We began with a minibinder of 65 residues, whose two helices lay against a putative chagasin family peptidase inhibitor I42 from Vitreoscilla. All the structures and binding outcomes here were predicted by computer, and none was measured.

The target sequence was: MKFVNRLAVLTLATVAASQAYAADDAKCPQTMKVGDTFEVSLETNASTGFQWQIHEKTDNVTVVSNRIQSSPSDSNMPLVGVPSQQLWVFKADAAGHAKIQLVYVRSWEADQVAKQWVCQNTITG

The starting design was: SAIEEVKQLIREATRVKRKRQRALKKASPENAETLRQKIRKIKKGLFILRLDLEQLEEEARQAQQ

In silico complex, binder last:
Amino acid sequence: MKFVNRLAVLTLATVAASQAYAADDAKCPQTMKVGDTFEVSLETNASTGFQWQIHEKTDNVTVVSNRIQSSPSDSNMPLVGVPSQQLWVFKADAAGHAKIQLVYVRSWEADQVAKQWVCQNTITG
Amino acid sequence: SAIEEVKQLIREATRVKRKRQRALKKASPENAETLRQKIRKIKKGLFILRLDLEQLEEEARQAQQ
């Protein structure tokens, strides 16, 4: 086996492709196809009483999951009192205009919106 | 302090939860599910705030040892 073939071909291409697909946690895709999913990760701190909630969502998008992420390696228990990420996964179910609006609120005073995230795009067949 | 701030949030959330629970007793069928969903969201927030309070109080106890 020639060591030149191993070193030149495989190492660099793999690293670049992996990083590109994981780079943007808050990005709204410009378009989607039916069956696509996408993820959004939003900063949250449960100690403040604030939570991300759906304010508006078109019927052609489904919430697949909504969970809090903490440090992946050391967390057998969620850490409270520190910032973490709330991970949302959405799925495109049908073609048409799509809108998702998330608001960062305390549930007992939901008219007091501290932050929002809005995504609008077009789902194609 | 952080402990007193979390206790205040728990008191406020509890007050609103109880107000909505009283309204639920009088609600029409059309409005009742919306009120139940709002109450569930407050209960979720209270559960997390109580865990946070327990952790803060434990840290305070350990700092005194």
């Amino acid at each position: 086996m020639k060591f030149v073939n191993r070193l030149a071909v495989l190492t660099l291409a793999t690293v670049a492709a992996s990083q590109a697909y994981a780079a943007d946690d808050a990005k709204c895709p410009q378009t989607m196809k039916v069956g696509d999913t996408f993820e959004v990760s939003l900063e949250t701190n449960a100690s403040t009483g604030f939570q991300w909630q759906i304010h508006e969502k078109t019927d052609n998008v489904t919430v697949v999951s909504n969970r809090i992420q903490s440090s992946p390696s050391d967390s057998n228990m969620p850490l409270v009192g520190v910032p973490s990420q709330q991970l949302w996964v959405f799925k495109a179910d049908a073609a048409g205009h799509a809108k998702i609006q998330l608001v960062y609120v305390r549930s007992w005073e939901a008219d007091q919106v501290a932050k929002q995230w809005v995504c609008q795009n077009t789902i194609t067949g | 302090s952080a402990i007193e701030e979390v206790k205040q949030l728990i008191r406020e959330a509890t007050r609103v939860k109880r107000k909505r629970q009283r309204a639920l007793k009088k609600a029409s069928p059309e409005n009742a599910e919306t009120l139940r969903q709002k109450i569930r969201k407050i209960k979720k927030g209270l559960f997390i705030l109580r865990l946070d309070l327990e952790q803060l109080e434990e840290e305070a106890r350990q700092a005194q040892q």

On the binder's first helix, Leu9, Ala13 and Val16 rested against the target's Trp108, with Leu9 also reaching target Thr48. On the second, Ile42 met target Ser107 and Trp108, Ile48 met target Ala46, and Leu49 met target Ser47. Binder Asp52 hydrogen-bonded to the target's Ser47 and Gly81 backbone and, like binder Gln55, leaned on target Val80. Every edit was made in the binder, starting from the best design so far, which I'll call the template.

Following Glu12→Leu and Leu51→Ile, the first mutant was predicted to bind less tightly than the template. Glu12 had only grazed the target's Trp108, and Leu51 its Val80, yet the mutant could not be placed with confidence. Such light contacts did not explain the loss, and neither edit could be singled out.

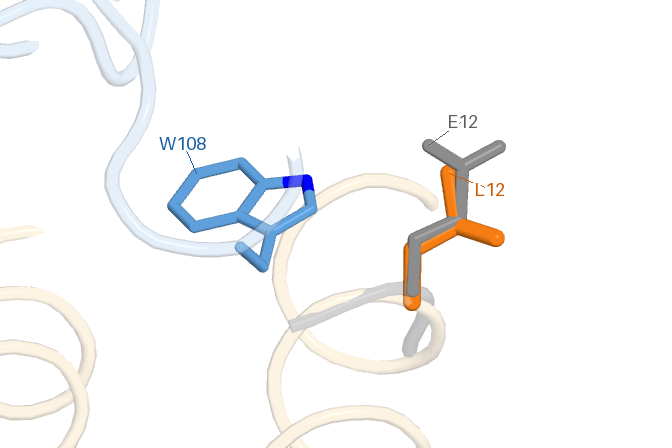
Glu12→Leu is overlaid on the earlier pose beside target Trp108, with the old side chain gray, the new one orange and the target blue. Each close-up shows one of several predicted models, with close polar atoms joined by dashes; a bond that most other predictions lack is treated as absent in the text.

Between the template and the mutant carrying Arg20→Lys and Lys41→Glu, neither was the better predicted binder. Lys20 lost the arginine's faint touch on target Ser107 and Trp108, while Glu41 made a backbone hydrogen bond to Ser107. Binder Asp52 also slipped off target Val80. Small gains and losses may have cancelled, and the template stayed.

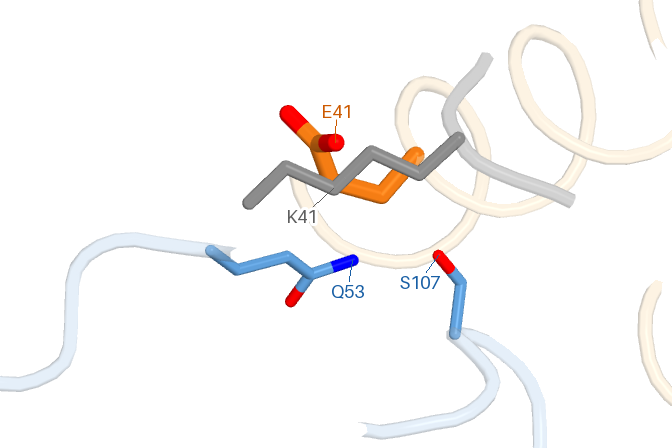
Lys41→Glu is shown with target Gln53 and Ser107.

Predicted binding, given Ile48→Leu, stayed level. Isoleucine had sat against the target's Ala46, whereas leucine merely brushed Ala46 and Ile68. This spot apparently tolerated a differently branched hydrophobic side chain, but the edit was not kept.

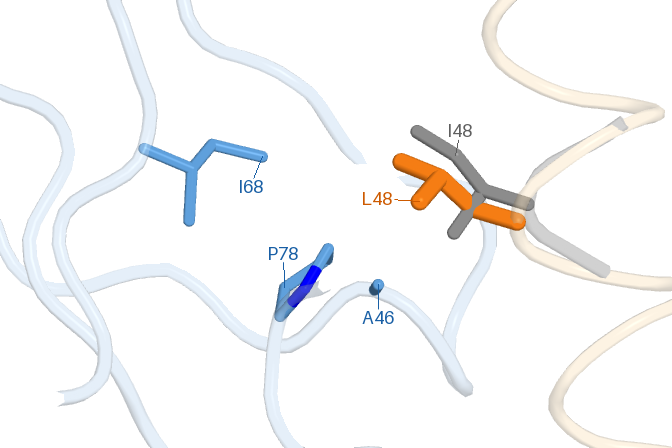
Ile48→Leu is shown with target Ala46, Ile68 and Pro78.

Computed affinity following Gly45→Ser increased greatly over the template's. Glycine, on the second helix, had hardly reached the target's Gln51. Serine hydrogen-bonded to target Gln51 and Ser107 and nestled against Trp108, although binder Asp52 lost its contact with target Val80. A small hydroxyl side chain probably filled a gap and found polar partners there, and serine also suits a helix better than glycine does. This mutant became the template.

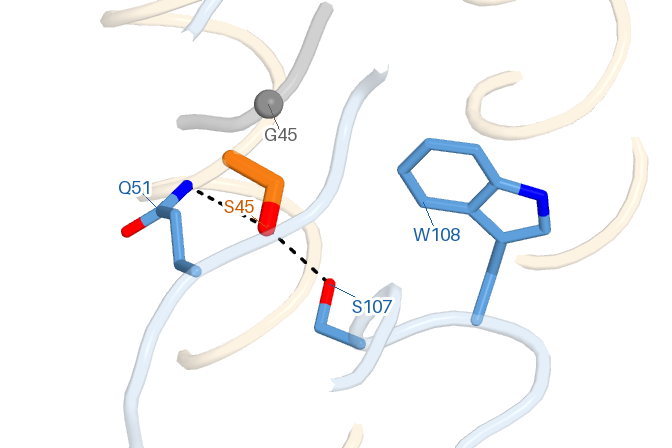
Gly45→Ser is shown with target Gln51, Ser107 and Trp108.

With Ala13→Gln and Val16→Ile, the binder was expected to hold the target far less tightly. Both original residues had lain against the target's Trp108, and the mutant had no reliable pose. Both replacements were larger, so crowding of the tryptophan ring was plausible, though the pair alone could not tell us which mattered.

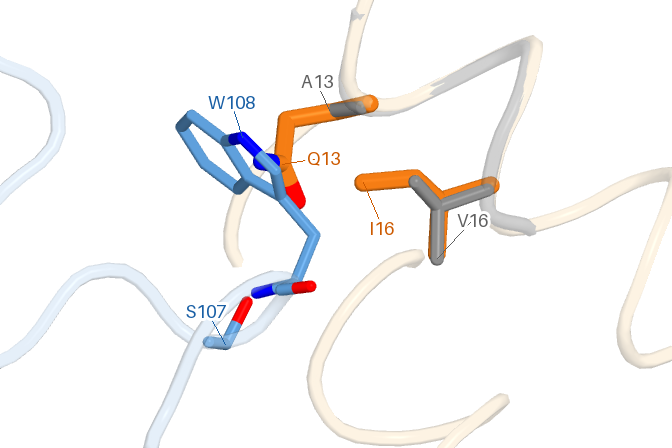
Ala13→Gln and Val16→Ile are overlaid on the earlier pose, with target Ser107 and Trp108.

Of the template and the mutant with Ala13→Ser and Lys44→Thr, the template was by far the better predicted binder. Ala13 had contacted target Trp108, and Lys44 had just skimmed target Gln51. No dependable pose emerged. A hydroxyl may have been unwelcome against the ring, but threonine, a poorer helix former than lysine, could also have contributed.

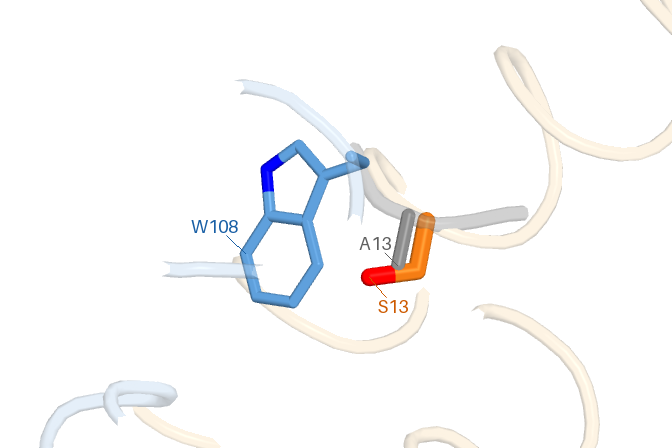
Ala13→Ser is overlaid on the earlier pose beside target Trp108.

Modelled binding, given Leu49→Gln, dropped sharply. In this template, Leu49 on the second helix lay against the target's Trp108, and with glutamine the binder had no convincing placement. The likely reason was that a polar amide made a poor substitute for leucine's snug hydrocarbon contact with the ring.

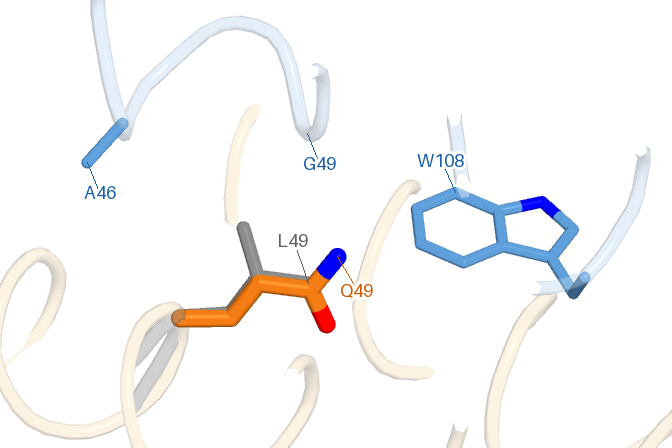
Leu49→Gln is overlaid on the earlier pose, with target Ala46, Gly49 and Trp108.

Predicted affinity following Leu9→Tyr and Ser45→Asp decreased greatly. Leu9 had covered the target's Thr48 and Trp108, while Ser45 had bonded to its Gln51 and Ser107. The mutant's pose was uncertain. A bulky ring and a new charge had arrived near Trp108 together, and either might have disturbed the fit.

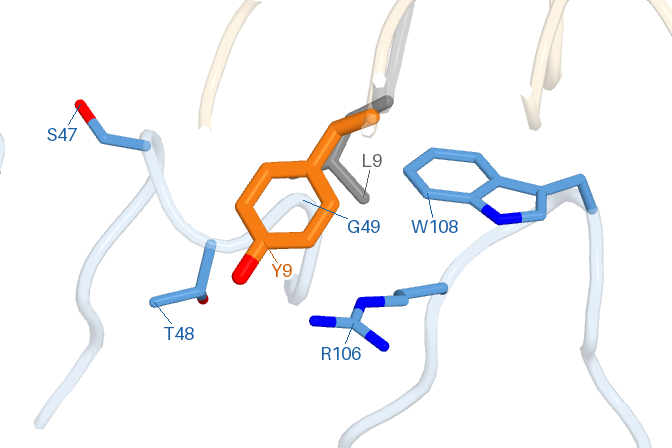
Leu9→Tyr is shown with target Ser47, Thr48, Gly49, Arg106 and Trp108.

After Ile42→His and Ile48→Asp, the binder was predicted to bind much less tightly. Ile42 had pressed on target Ser107 and Trp108, and Ile48 on target Ala46. No trustworthy pose remained. Making both hydrophobic contacts polar probably carried a cost, since polar groups give up water when buried, but the blame could not be divided.

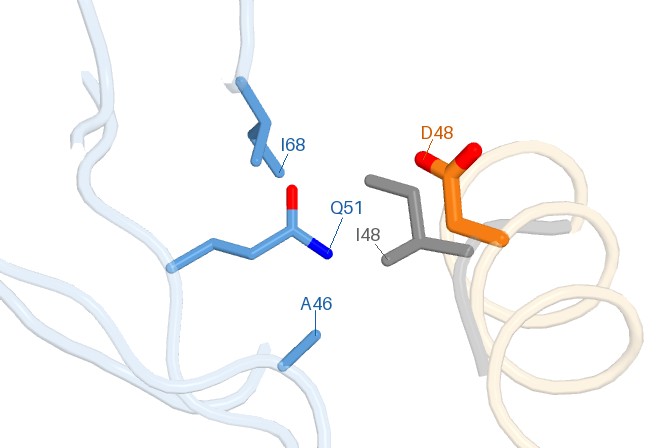
Ile48→Asp is overlaid on the earlier pose, with target Ala46, Gln51 and Ile68.

Set against the Leu9→Gln mutant, the template was the better predicted binder. Leucine's contacts with target Thr48 and Trp108 disappeared, and the binder took a different pose, where Gln9 touched target Ala46 and hydrogen-bonded to target Gln51. The new bond did not make up the difference, suggesting that leucine helped hold the original arrangement.

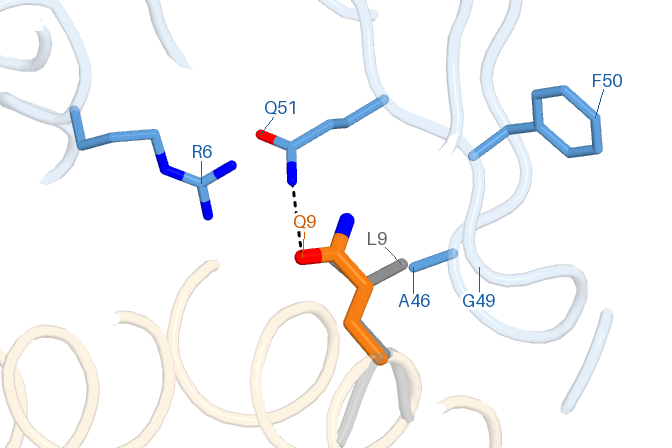
Leu9→Gln is shown with the old binder overlaid on the new pose, alongside target Arg6, Ala46, Gly49, Phe50 and Gln51.

Computed binding, given Ala13→Gln alone, fell steeply. Where alanine had fitted against the target's Trp108, glutamine left no credible pose. This edit was therefore sufficient for a large predicted loss without Val16→Ile, perhaps because the space by the ring suited only a small nonpolar group.

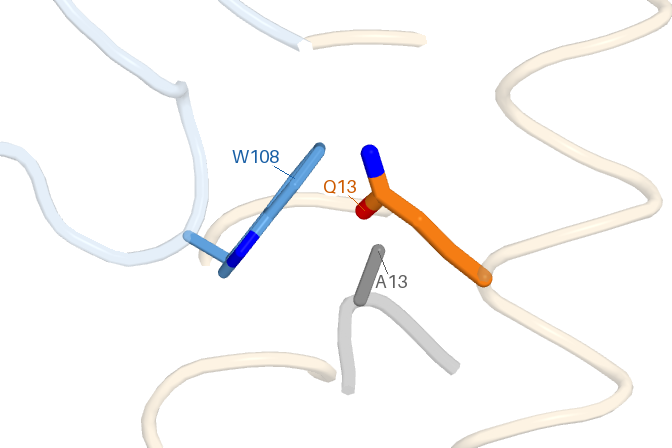
Ala13→Gln is shown beside target Trp108.

Expected affinity following Lys41→Leu and Glu59→Gln increased relative to the template. Position 41 kept its backbone hydrogen bond to target Ser107, and position 59 still only grazed target Pro78 and Val80. The contacts thus offered no explanation. Both edits removed a charge at the edge of the interface, but neither was tested alone, and both went into the new template.

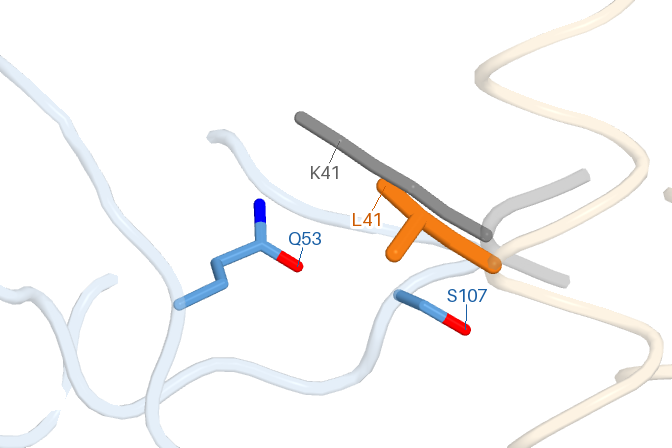
Lys41→Leu is shown with target Gln53 and Ser107.

With Ala13→Asn, the binder was predicted to bind far less tightly. Alanine's contact with target Trp108 again gave way to an unresolved pose. Glutamine, asparagine and, in a pair, serine had all fared badly here. Each is larger and more polar than alanine, so size, polarity or both could have been responsible.

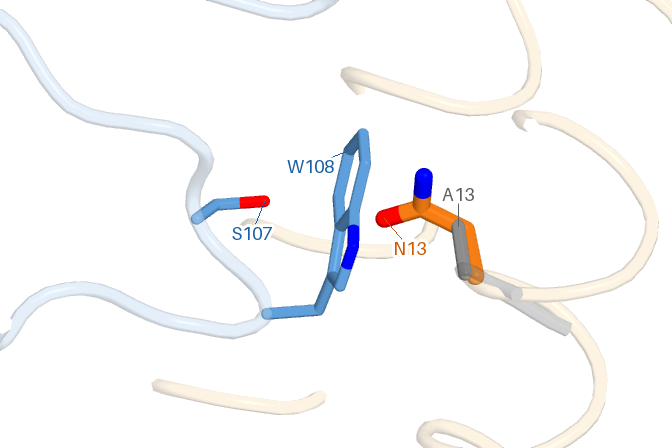
Ala13→Asn is overlaid on the earlier pose, with target Ser107 and Trp108.

Neither the template nor the Ile48→Val mutant came out ahead in predicted binding. Valine kept isoleucine's contact with the target's Ala46. Taken with the leucine result, this suggested that the exact shape of the hydrophobic side chain mattered little here. We stayed with isoleucine.

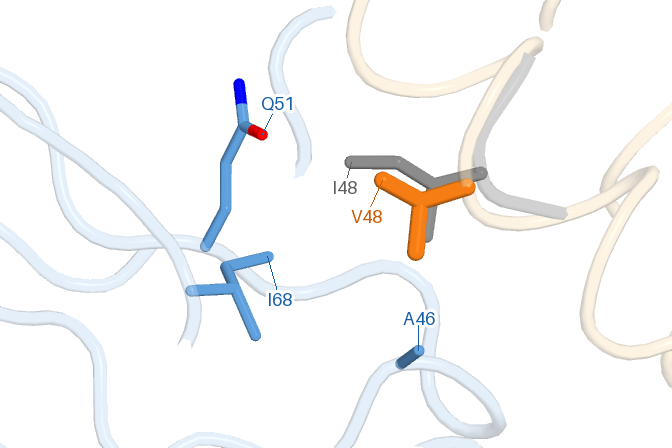
Ile48→Val is shown with target Ala46, Gln51 and Ile68.

Predicted binding, given Val16→Leu and Leu49→Met, dropped a long way. Val16 and Leu49 had met the target's Trp108 from different helices, and the mutant could not be reliably positioned. Both replacements were hydrophobic, so shape seemed to matter around this ring, at one of these positions at least.

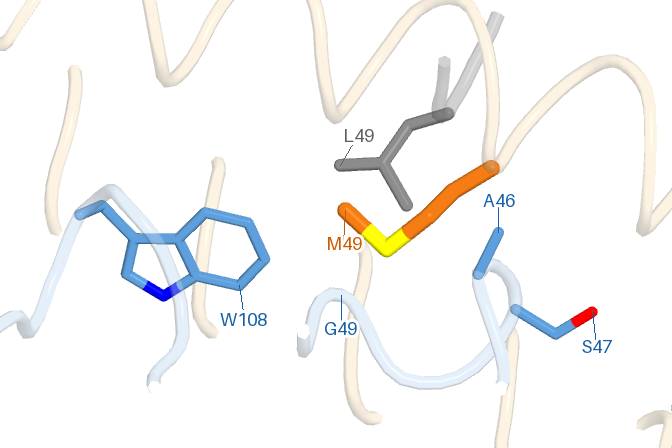
Leu49→Met is shown with target Ala46, Ser47, Gly49 and Trp108.

Modelled affinity following Leu9→Thr and Gln59→Phe decreased markedly. Thr9 still touched target Thr48 and Trp108 and added a hydrogen bond to the target's Ser47 backbone. Phe59 brushed target Met77 instead of Pro78 and Val80. But the pose shifted. Binder Val6 reached target Ser47, binder Glu12 formed a salt bridge with target Arg106, and binder Arg20 bonded to the Trp108 backbone. Meanwhile binder Val16, Leu41 and Ile48 lost their holds on target Trp108, Ser107 and Ala46, respectively. The new contacts apparently could not replace the original fit.

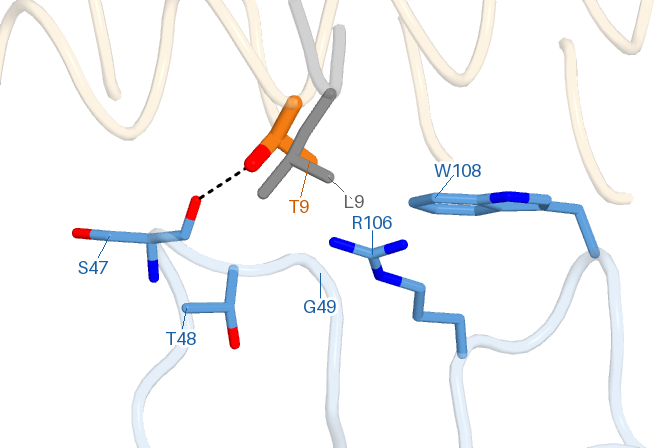
Leu9→Thr is shown with target Ser47, Thr48, Gly49, Arg106 and Trp108.

Following Asp52→Ala, the binder was expected to bind more tightly. Alanine gave up aspartate's hydrogen bond to target Ser47, but stayed against that residue and also met target Leu79. Binder Leu51 and Gln55 now reached Leu79 too, and binder Ile48 reached target Ile68. Removing the charge probably let the second helix settle against this hydrophobic patch, which seemed worth more than the bond. This became the template.

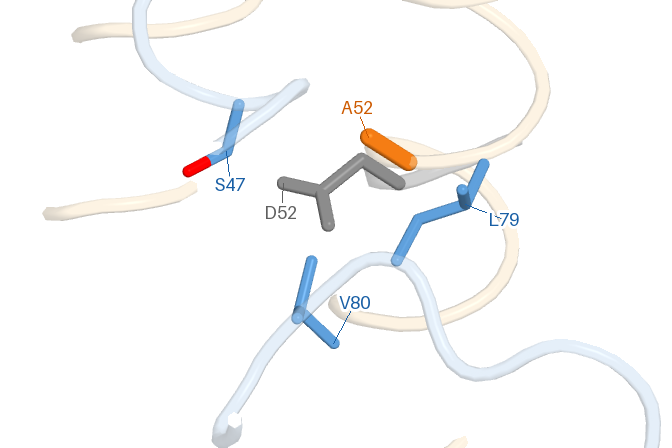
Asp52→Ala is shown with target Ser47, Leu79 and Val80.

Between the template and the Glu12→Asp mutant, the prediction favored neither. Both side chains only skimmed the target's Trp108. Shortening this peripheral residue while keeping its charge appeared to change little, and glutamate stayed.

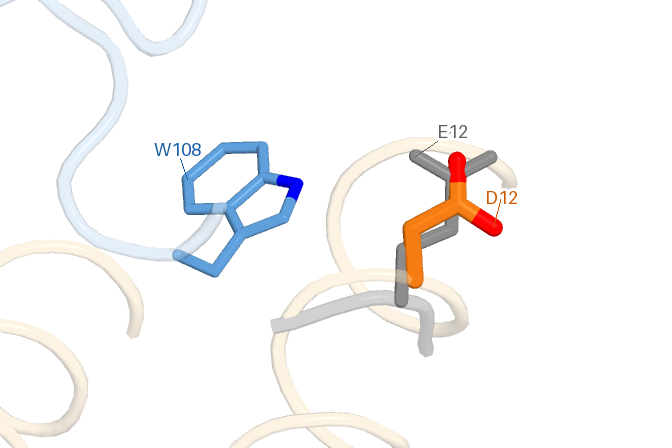
Glu12→Asp is shown beside target Trp108.

Computed binding, given Ser45→Asp alone, dropped. Serine had hydrogen-bonded to target Ser107 and touched Trp108. Aspartate kept those contacts and added bonds to target Gln51 and the Ser107 backbone, which binder Arg20 now bonded to as well. The richer network did not account for the loss. Partly burying a charge beside the tryptophan may have cost more than the bonds repaid, and serine stayed.

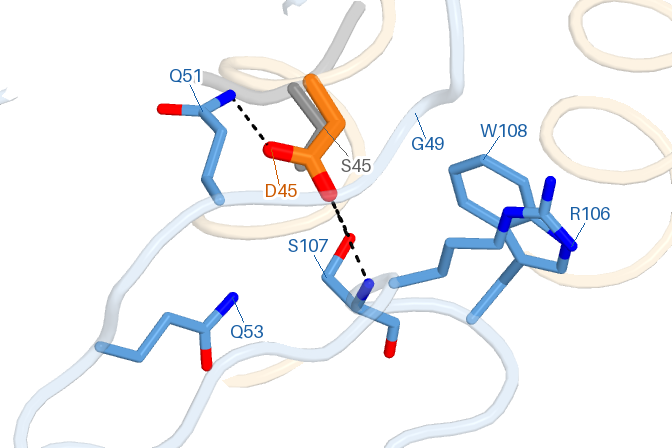
Ser45→Asp is shown with target Gly49, Gln51, Gln53, Arg106, Ser107 and Trp108.

The best design overall carried Lys41→Leu, Gly45→Ser, Asp52→Ala and Glu59→Gln. It had a confidently modelled interface and was predicted to bind far better than the starting design.

Its sequence was: SAIEEVKQLIREATRVKRKRQRALKKASPENAETLRQKIRLIKKSLFILRLALEQLEEQARQAQQ

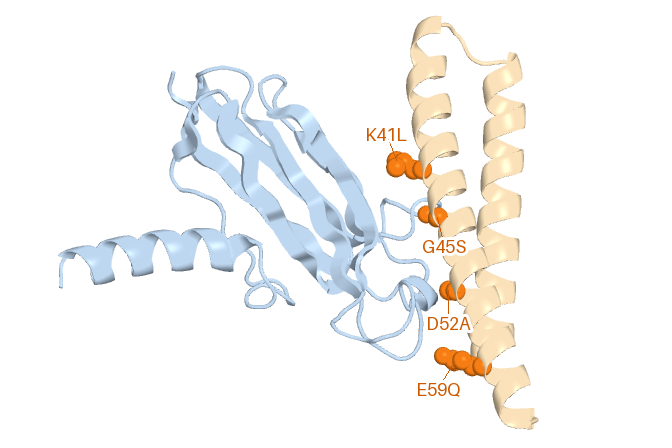
The whole final complex is shown with the target pale blue, the binder pale orange and the side chains that differ from the start as orange spheres.

So what did this target want? Above all, the predictions favored a close nonpolar fit around its Trp108, supplied by the binder's Leu9, Ala13, Val16, Ile42 and Leu49. Single edits supported leucine at 9 and 49 and alanine at 13, while the evidence for Val16 and Ile42 came only from pairs. At binder position 45, they favored a small, neutral serine that could hydrogen-bond to target Ser107.

Further along the second helix, they favored an uncharged alanine at 52, with binder Leu51 and Gln55 joining it against target Leu79. In that arrangement Gln55 also bonded to the backbone of target Met77 and Leu79, and binder Leu56 rested on target Val80. Binder position 48 accepted isoleucine, leucine or valine near target Ala46, and Leu41 and Gln59 were favored as a pair.

The predictions argued against polar or ill-fitting replacements in the nonpolar cluster around the target's Trp108, against aspartate at binder positions 45 and 52, and against trading a good fit for extra hydrogen bonds.